The target is a YCII-related domain-containing protein from Actinomycetes.

Target sequence: MSHFAVELVYGPDRARLEEVRPAHREYAKRLAEEGVLLAGGPWADDSGAMLVYSATDVDELRGVLDADPYTPAGVIEKVTIREWTPRTGQWL

Starting nanobody, numbered sequentially along the chain: QVQLAESGGGLVQAGGSLRLSCAASGRGAIILREGWFRQAPGKERDFVAGIFVKSGTTYYADSVKGRFTITRDNYKNTLYLQMDSLKPEDTAVYYCKGVYRDESTGRPFDVWGQGTLVTVSS

The predicted pose of the binder on its target:
Amino acid sequence: MSHFAVELVYGPDRARLEEVRPAHREYAKRLAEEGVLLAGGPWADDSGAMLVYSATDVDELRGVLDADPYTPAGVIEKVTIREWTPRTGQWL
Amino acid sequence: QVQLAESGGGLVQAGGSLRLSCAASGRGAIILREGWFRQAPGKERDFVAGIFVKSGTTYYADSVKGRFTITRDNYKNTLYLQMDSLKPEDTAVYYCKGVYRDESTGRPFDVWGQGTLVTVSS
């Protein structure tokens, strides 16, 4: 299993973002319960989010991200994915 | 404690269809998700399709969307991959993979099957 840091930048349609957010939060809760989403949440200014995932590889992760309600709703302007190694942290 | 066994691979002509099966056996584990991966000769193993078992949510690699369908029979404990509109570039060894939680420790673990060869001739 590999780990990935993901940054999301929200698009300009704030009303659509807020409309879809409950479905996104339900999806995120399920991913957390299943060990896929290790941590996640929006930036303080709500301009986007930072998330940490566990997946087999980046291609599986892209599939998981594509199934996130935010993605088909078109509310994500940019996705940045970086593989990383968790070394130290209270959450590790 | 969990074992996965693929079947259904073989030779098929381009444009054809094939259905892969992956039977899971064993006990003491809660199924979180299962999926299919493939490895073409000389290439790295690539993701194909996955399913979250409890919700039934499916997800796919872009290269197979609309052509492949992942399903699971929870009663038979069997994962399927229906492969339609096959292309020569789909030729690979196909592996199933499961992600589980150990009931006694609560820790996640993963298991790979041994693979089944799919050859798509032009």
């Amino acid at each position: 299993m590999s780990h990935f840091a993901v940054e999301l930048v929200y698009g300009p349609d704030r009303a659509r973002l807020e409309e879809v957010r409950p479905a996104h939060r339900e999806y995120a809760k399920r991913l957390a319960e299943e060990g896929v989403l290790l941590a996640g949440g929006p930036w303080a200014d709500d301009s986007g989010a930072m998330l940490v995932y566990s997946a087999t590889d980046v291609d599986e992760l892209r599939g998981v991200l594509d199934a996130d309600p935010y993605t088909p709703a078109g509310v994500i302007e940019k996705v940045t994915i970086r593989e990383w190694t968790p070394r130290t942290g209270q959450w590790l | 404690q969990v074992q996965l066994a693929e079947s259904g691979g073989g030779l098929v002509q381009a444009g054809g269809s094939l259905r892969l099966s992956c039977a899971a056996s064993g006990r003491g584990a809660i199924i979180l998700r299962e999926g299919w991966f493939r490895q073409a000769p000389g290439k790295e193993r690539d993701f194909v399709a996955g399913i979250f078992v409890k919700s039934g949510t499916t997800y796919y690699a872009d290269s197979v969307k609309g052509r492949f369908t992942i399903t699971r029979d929870n009663y038979k404990n069997t994962l399927y991959l229906q492969m339609d509109s096959l292309k020569p570039e789909d030729t690979a060894v196909y592996y199933c993979k499961g992600v589980y939680r150990d009931e006694s420790t609560g820790r996640p673990f993963d298991v790979w099957g041994q693979g089944t060869l799919v050859t798509v001739s032009s």

All structures and effects on binding described here are computed predictions rather than measurements.

## Design 1: F52L

Replacing F52 in the binder's CDR2 with leucine is predicted to boost binding. The phenylalanine rests against target L31, E34 and V36, and the smaller leucine keeps the contacts with L31 and E34. New hydrogen bonds appear elsewhere: the backbones of binder V53 and K54 bond to target E34, and binder R33 bonds to the backbone of target S54. A less bulky hydrophobic side chain probably lets the loop settle more closely against E34. This design becomes the current lead.

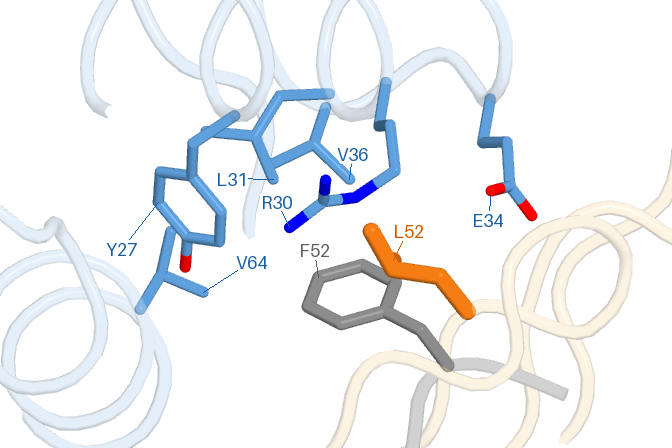
F52L among target Y27, R30, L31, E34, V36 and V64, with the old side chain in gray, the new one in orange and target residues in blue. The close-ups each come from a single predicted structure, whose polar contacts are dashed; the text counts only contacts that most of the models share.

## Design 2: S55E

With S55E, also in CDR2, computed binding goes down sharply. In the current lead, the serine lies against target R30 and hydrogen-bonds to target E34 through both its backbone and its side chain. The variant cannot be placed reliably on the target, so the cause must be inferred: glutamate removes the hydroxyl donor and brings a negative charge toward the acidic E34. S55 stays.

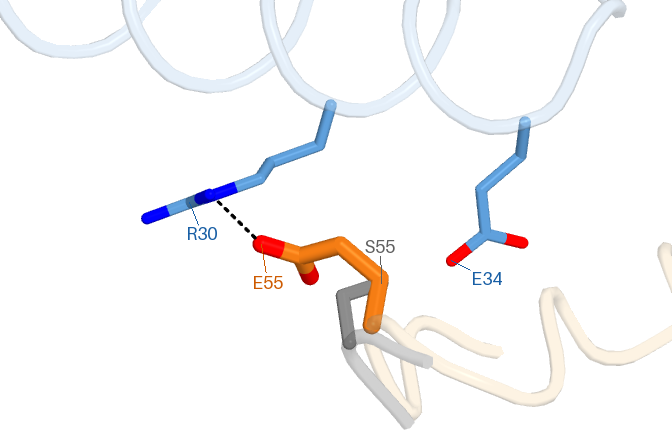
S55E beside target R30 and E34.

## Design 3: S55D

The shorter acidic change, S55D, scores far below the current lead. No dependable binding geometry emerges. Like glutamate, aspartate cannot replace the serine as a hydrogen-bond donor to target E34 and may repel it, which suggests that glutamate's length is not the only difficulty.

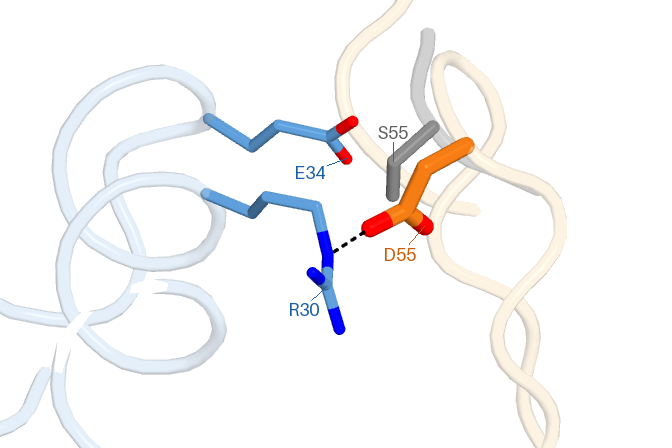
S55D with target R30 and E34.

## Design 4: D110W

In CDR3, D110W is predicted to destabilize the complex severely. The aspartate touches target M1, whereas the tryptophan variant has no well-defined position on the target. The large ring may not fit here, or the aspartate may help to shape CDR3, but the contact with M1 does not by itself explain so large a loss. The change is dropped.

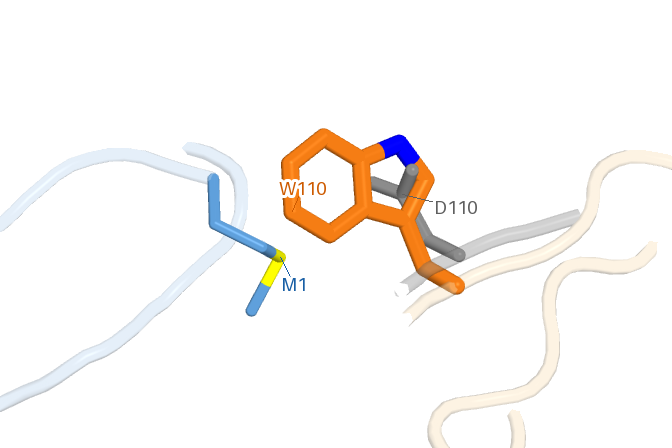
D110W next to target M1.

## Design 5: S55P

The modelled interface deteriorates greatly with S55P. The prediction does not settle on a bound arrangement. Proline has neither a backbone NH nor a hydroxyl, so it cannot donate the serine's hydrogen bonds to target E34, and it may also distort the loop. Because proline is uncharged, disrupted bonding to E34 is a likelier common explanation for the results at position 55 than repulsion alone.

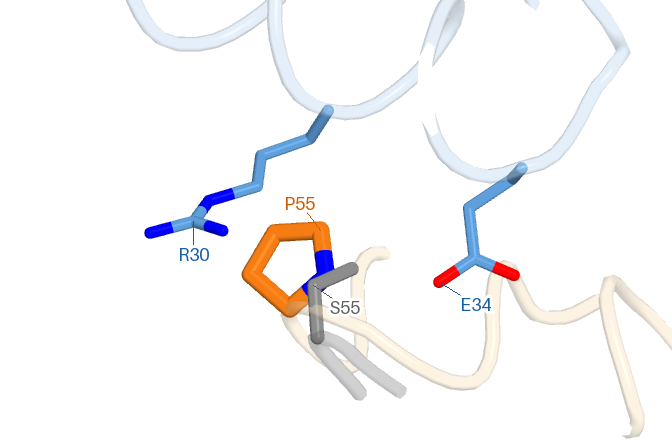
S55P near target R30 and E34.

## Design 6: T57I

Computed binding goes up when T57 in CDR2 becomes isoleucine. The threonine touches target Y27 and hydrogen-bonds to target R30. Isoleucine gives up that bond and lies against both residues, while binder L32 loses its packing with target E34. The aromatic ring of Y27 and the aliphatic stem of R30 plausibly suit a larger nonpolar partner well enough to outweigh these losses. T57I joins F52L in the current lead.

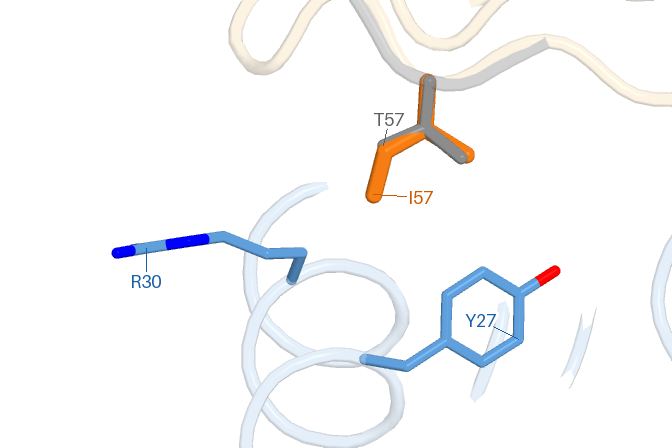
T57I alongside target Y27 and R30.

## Design 7: S55E

Applied to the lead that now carries I57, S55E is again predicted to diminish binding greatly. The serine it replaces still touches target R30 and bonds to target E34, and the variant again lacks a reliable placement. The gain at position 57 does not appear to make the serine dispensable.

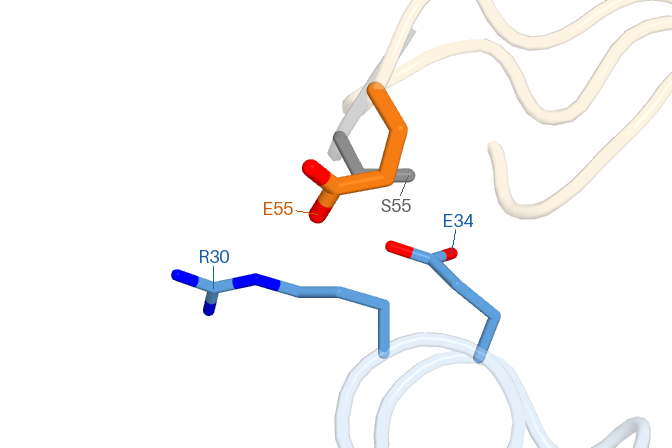
S55E shown with target R30 and E34.

## Design 8: V99D

The design with V99D in CDR3 scores above the current lead. Both valine and aspartate contact target M1, and binder R33 gains a hydrogen bond to the side chain of target S54. The carboxylate might help to orient R33 or complement the target's positive amino terminus, although no salt bridge to M1 is seen. V99D is carried forward with F52L and T57I.

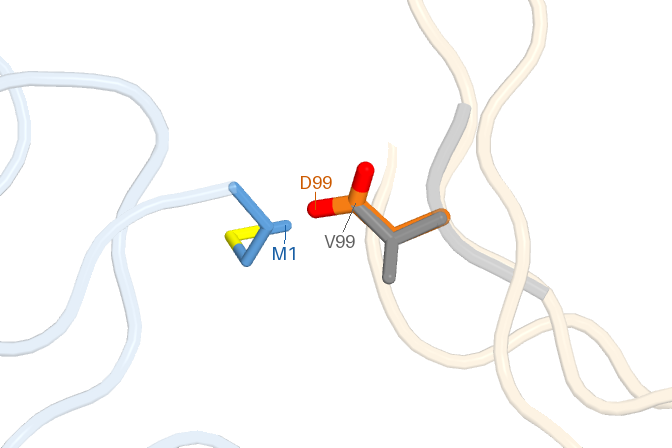
V99D beside target M1.

## Design 9: K97Y

Another CDR3 change, K97Y, is predicted to diminish binding. The lysine both hydrogen-bonds to target T56 and packs against it. Tyrosine also bonds to T56, but its packing shifts to target M1. Losing the close fit with T56, or the positive charge near binder D99, may account for the decline. The current lead keeps K97.

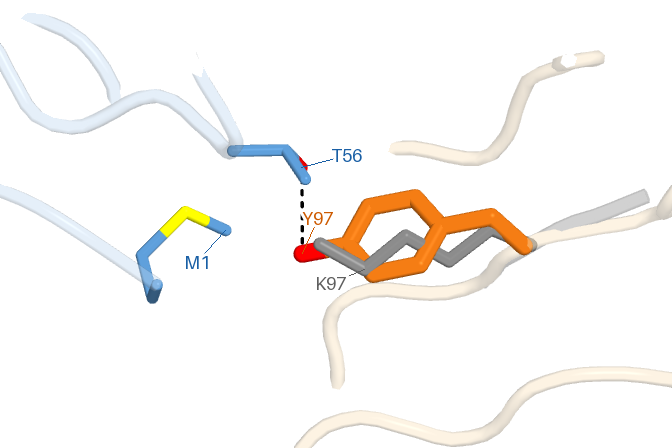
K97Y with target M1 and T56.

## Design 10: L32H

L32H in CDR1 leaves computed binding about the same. Either side chain only grazes target E34, so the position seems to contribute little. Binder R33 loses its bond to the side chain of target S54 without evident cost, which cautions against crediting that bond alone for the gain from V99D. The change is not kept.

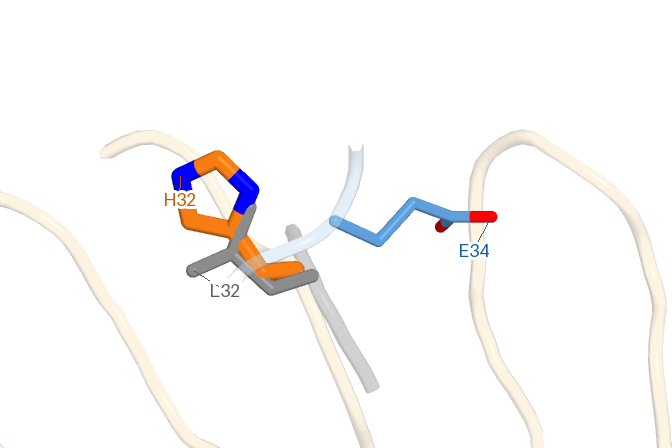
L32H near target E34.

## Design 11: S104Y

With S104Y in CDR3, the design scores about level with the current lead. Neither serine nor tyrosine makes a lasting contact with the target, so the added ring apparently has nothing to engage. S104 remains.

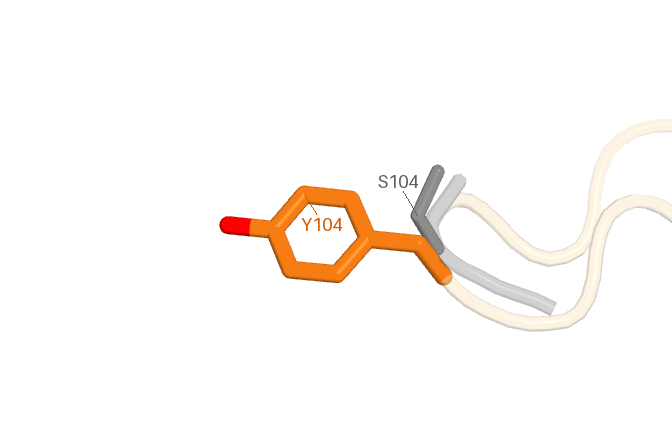
S104Y, with no target residue close enough to be drawn.

## Design 12: R33E

Reversing a CDR1 charge with R33E makes the modelled interface deteriorate drastically. The arginine lies against target V36, hydrogen-bonds to the backbone and side chain of target S54, and forms a salt bridge with target E60. The variant yields no trustworthy complex. A shorter, negative side chain would be expected to forfeit much of this network and to repel E60. R33 is retained.

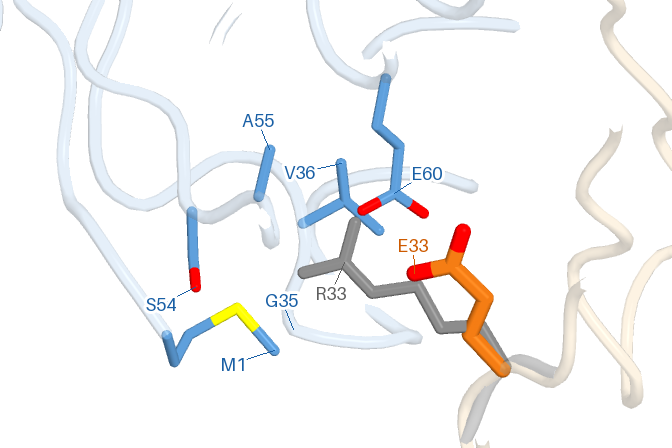
R33E, laid onto the earlier design's pose, with target M1, G35, V36, S54, A55 and E60.

## Design 13: Y59H

Y59H in CDR2 is predicted to destabilize the complex strongly. The tyrosine hydrogen-bonds to target E60 and lies along a helix at E60, G63 and V64. Histidine still touches G63 and V64 and bonds to target Y27, but it no longer contacts E60. The salt bridge from binder R33 to E60 disappears as well. Releasing E60 probably costs much more than the new bond returns, and Y59 stays.

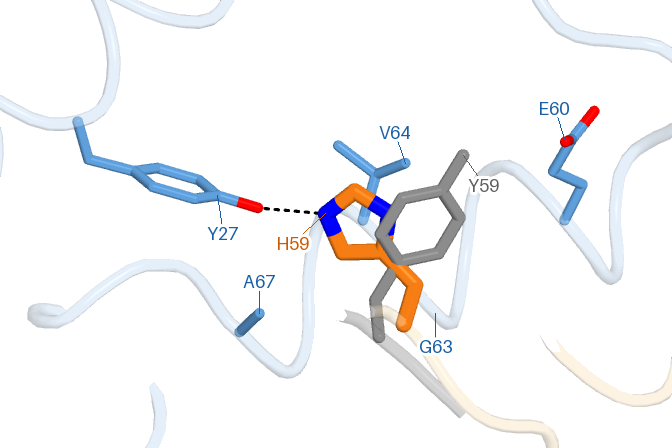
Y59H among target Y27, E60, G63, V64 and A67.

## Design 14: I30R

Computed binding is essentially unchanged by I30R in the binder's CDR1. Neither residue engages the target consistently, which probably explains why even a new charge is tolerated. The current lead stands.

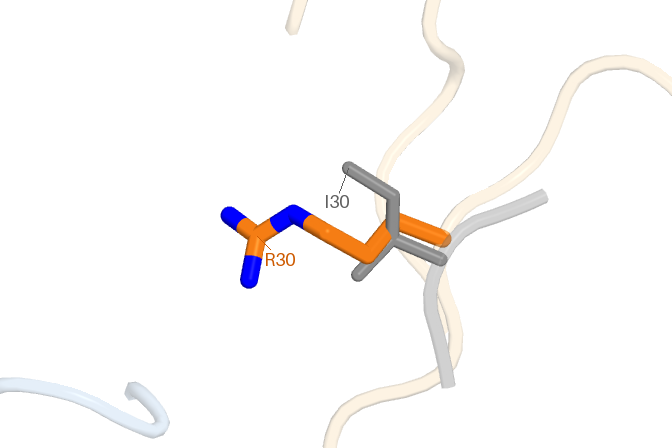
I30R, with no target residue near enough to show.

## Design 15: I31V

The neighboring change I31V scores about the same as the current lead. Neither isoleucine nor valine holds a contact with the target. As with L32H, binder R33 loses its bond to the side chain of target S54 with no clear penalty. The change is set aside.

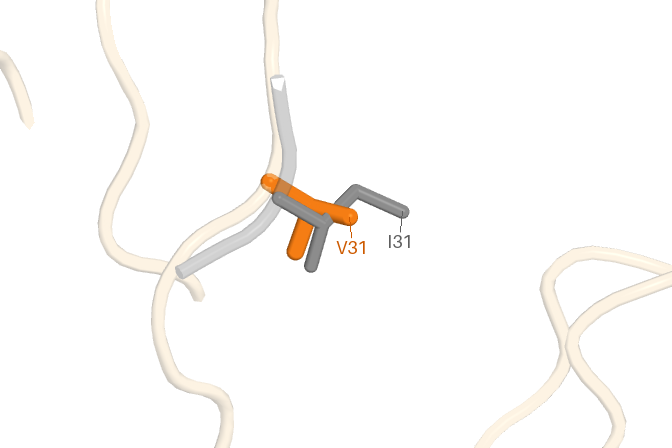
I31V, with no target residue within drawing distance.

## Design 16: V53L

V53L in CDR2 is predicted to have little effect on binding. Valine and leucine both hydrogen-bond to target E34 through the backbone, an interaction that a modestly larger side chain can apparently leave intact. V53 is kept.

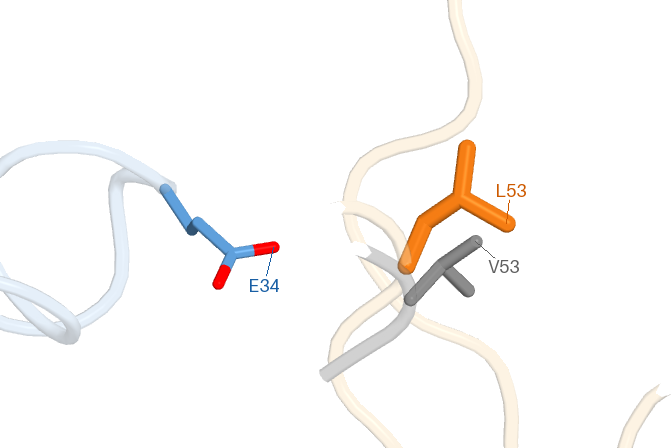
V53L beside target E34.

## The resulting design

The best design is design 8, which combines F52L, T57I and V99D. It scores far above the starting nanobody, and its interface is predicted with moderate confidence.

Final sequence: QVQLAESGGGLVQAGGSLRLSCAASGRGAIILREGWFRQAPGKERDFVAGILVKSGITYYADSVKGRFTITRDNYKNTLYLQMDSLKPEDTAVYYCKGDYRDESTGRPFDVWGQGTLVTVSS

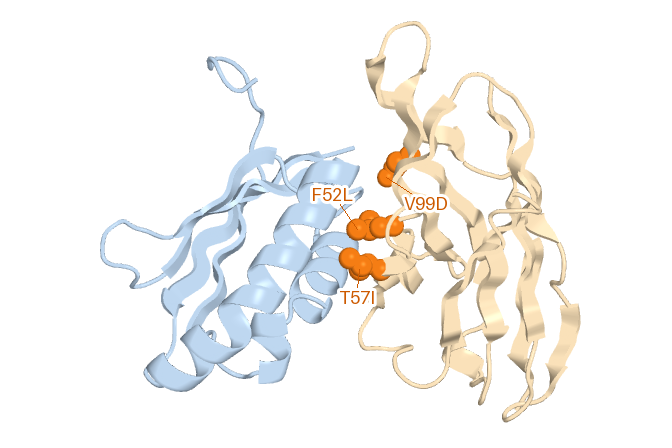
The whole final complex, with the target in pale blue, the binder in pale orange and the side chains that differ from the start as orange spheres.

## What the target wants from a binder

The predictions favor a binder that satisfies the target's acidic E34 and E60. E34 accepts hydrogen bonds from the backbone of binder residues 53 to 55 and from the small hydroxyl side chain of S55. E60 pairs with the long, positive R33 and the hydroxyl of Y59, both on the binder.

Around these polar contacts, medium-sized aliphatic side chains are preferred. In the final model, binder L52 meets target L31, E34 and V36, and binder I57 meets target Y27 and R30. In CDR3, the predictions favor lysine at 97, against target T56, and aspartate at 99, beside target M1. The binder's framework adds packing through F37, F47 and W112, and a salt bridge from K65 to target D66, although no design tests their importance.

The changes predicted to diminish binding, and so to be avoided, are an acid or proline at binder position 55, charge reversal at 33, histidine at 59, tryptophan at 110 and, less severely, tyrosine at 97. The substitutions tried at binder positions 30, 31, 32, 53 and 104, whose side chains make little or no contact with the target, leave computed binding about where it is.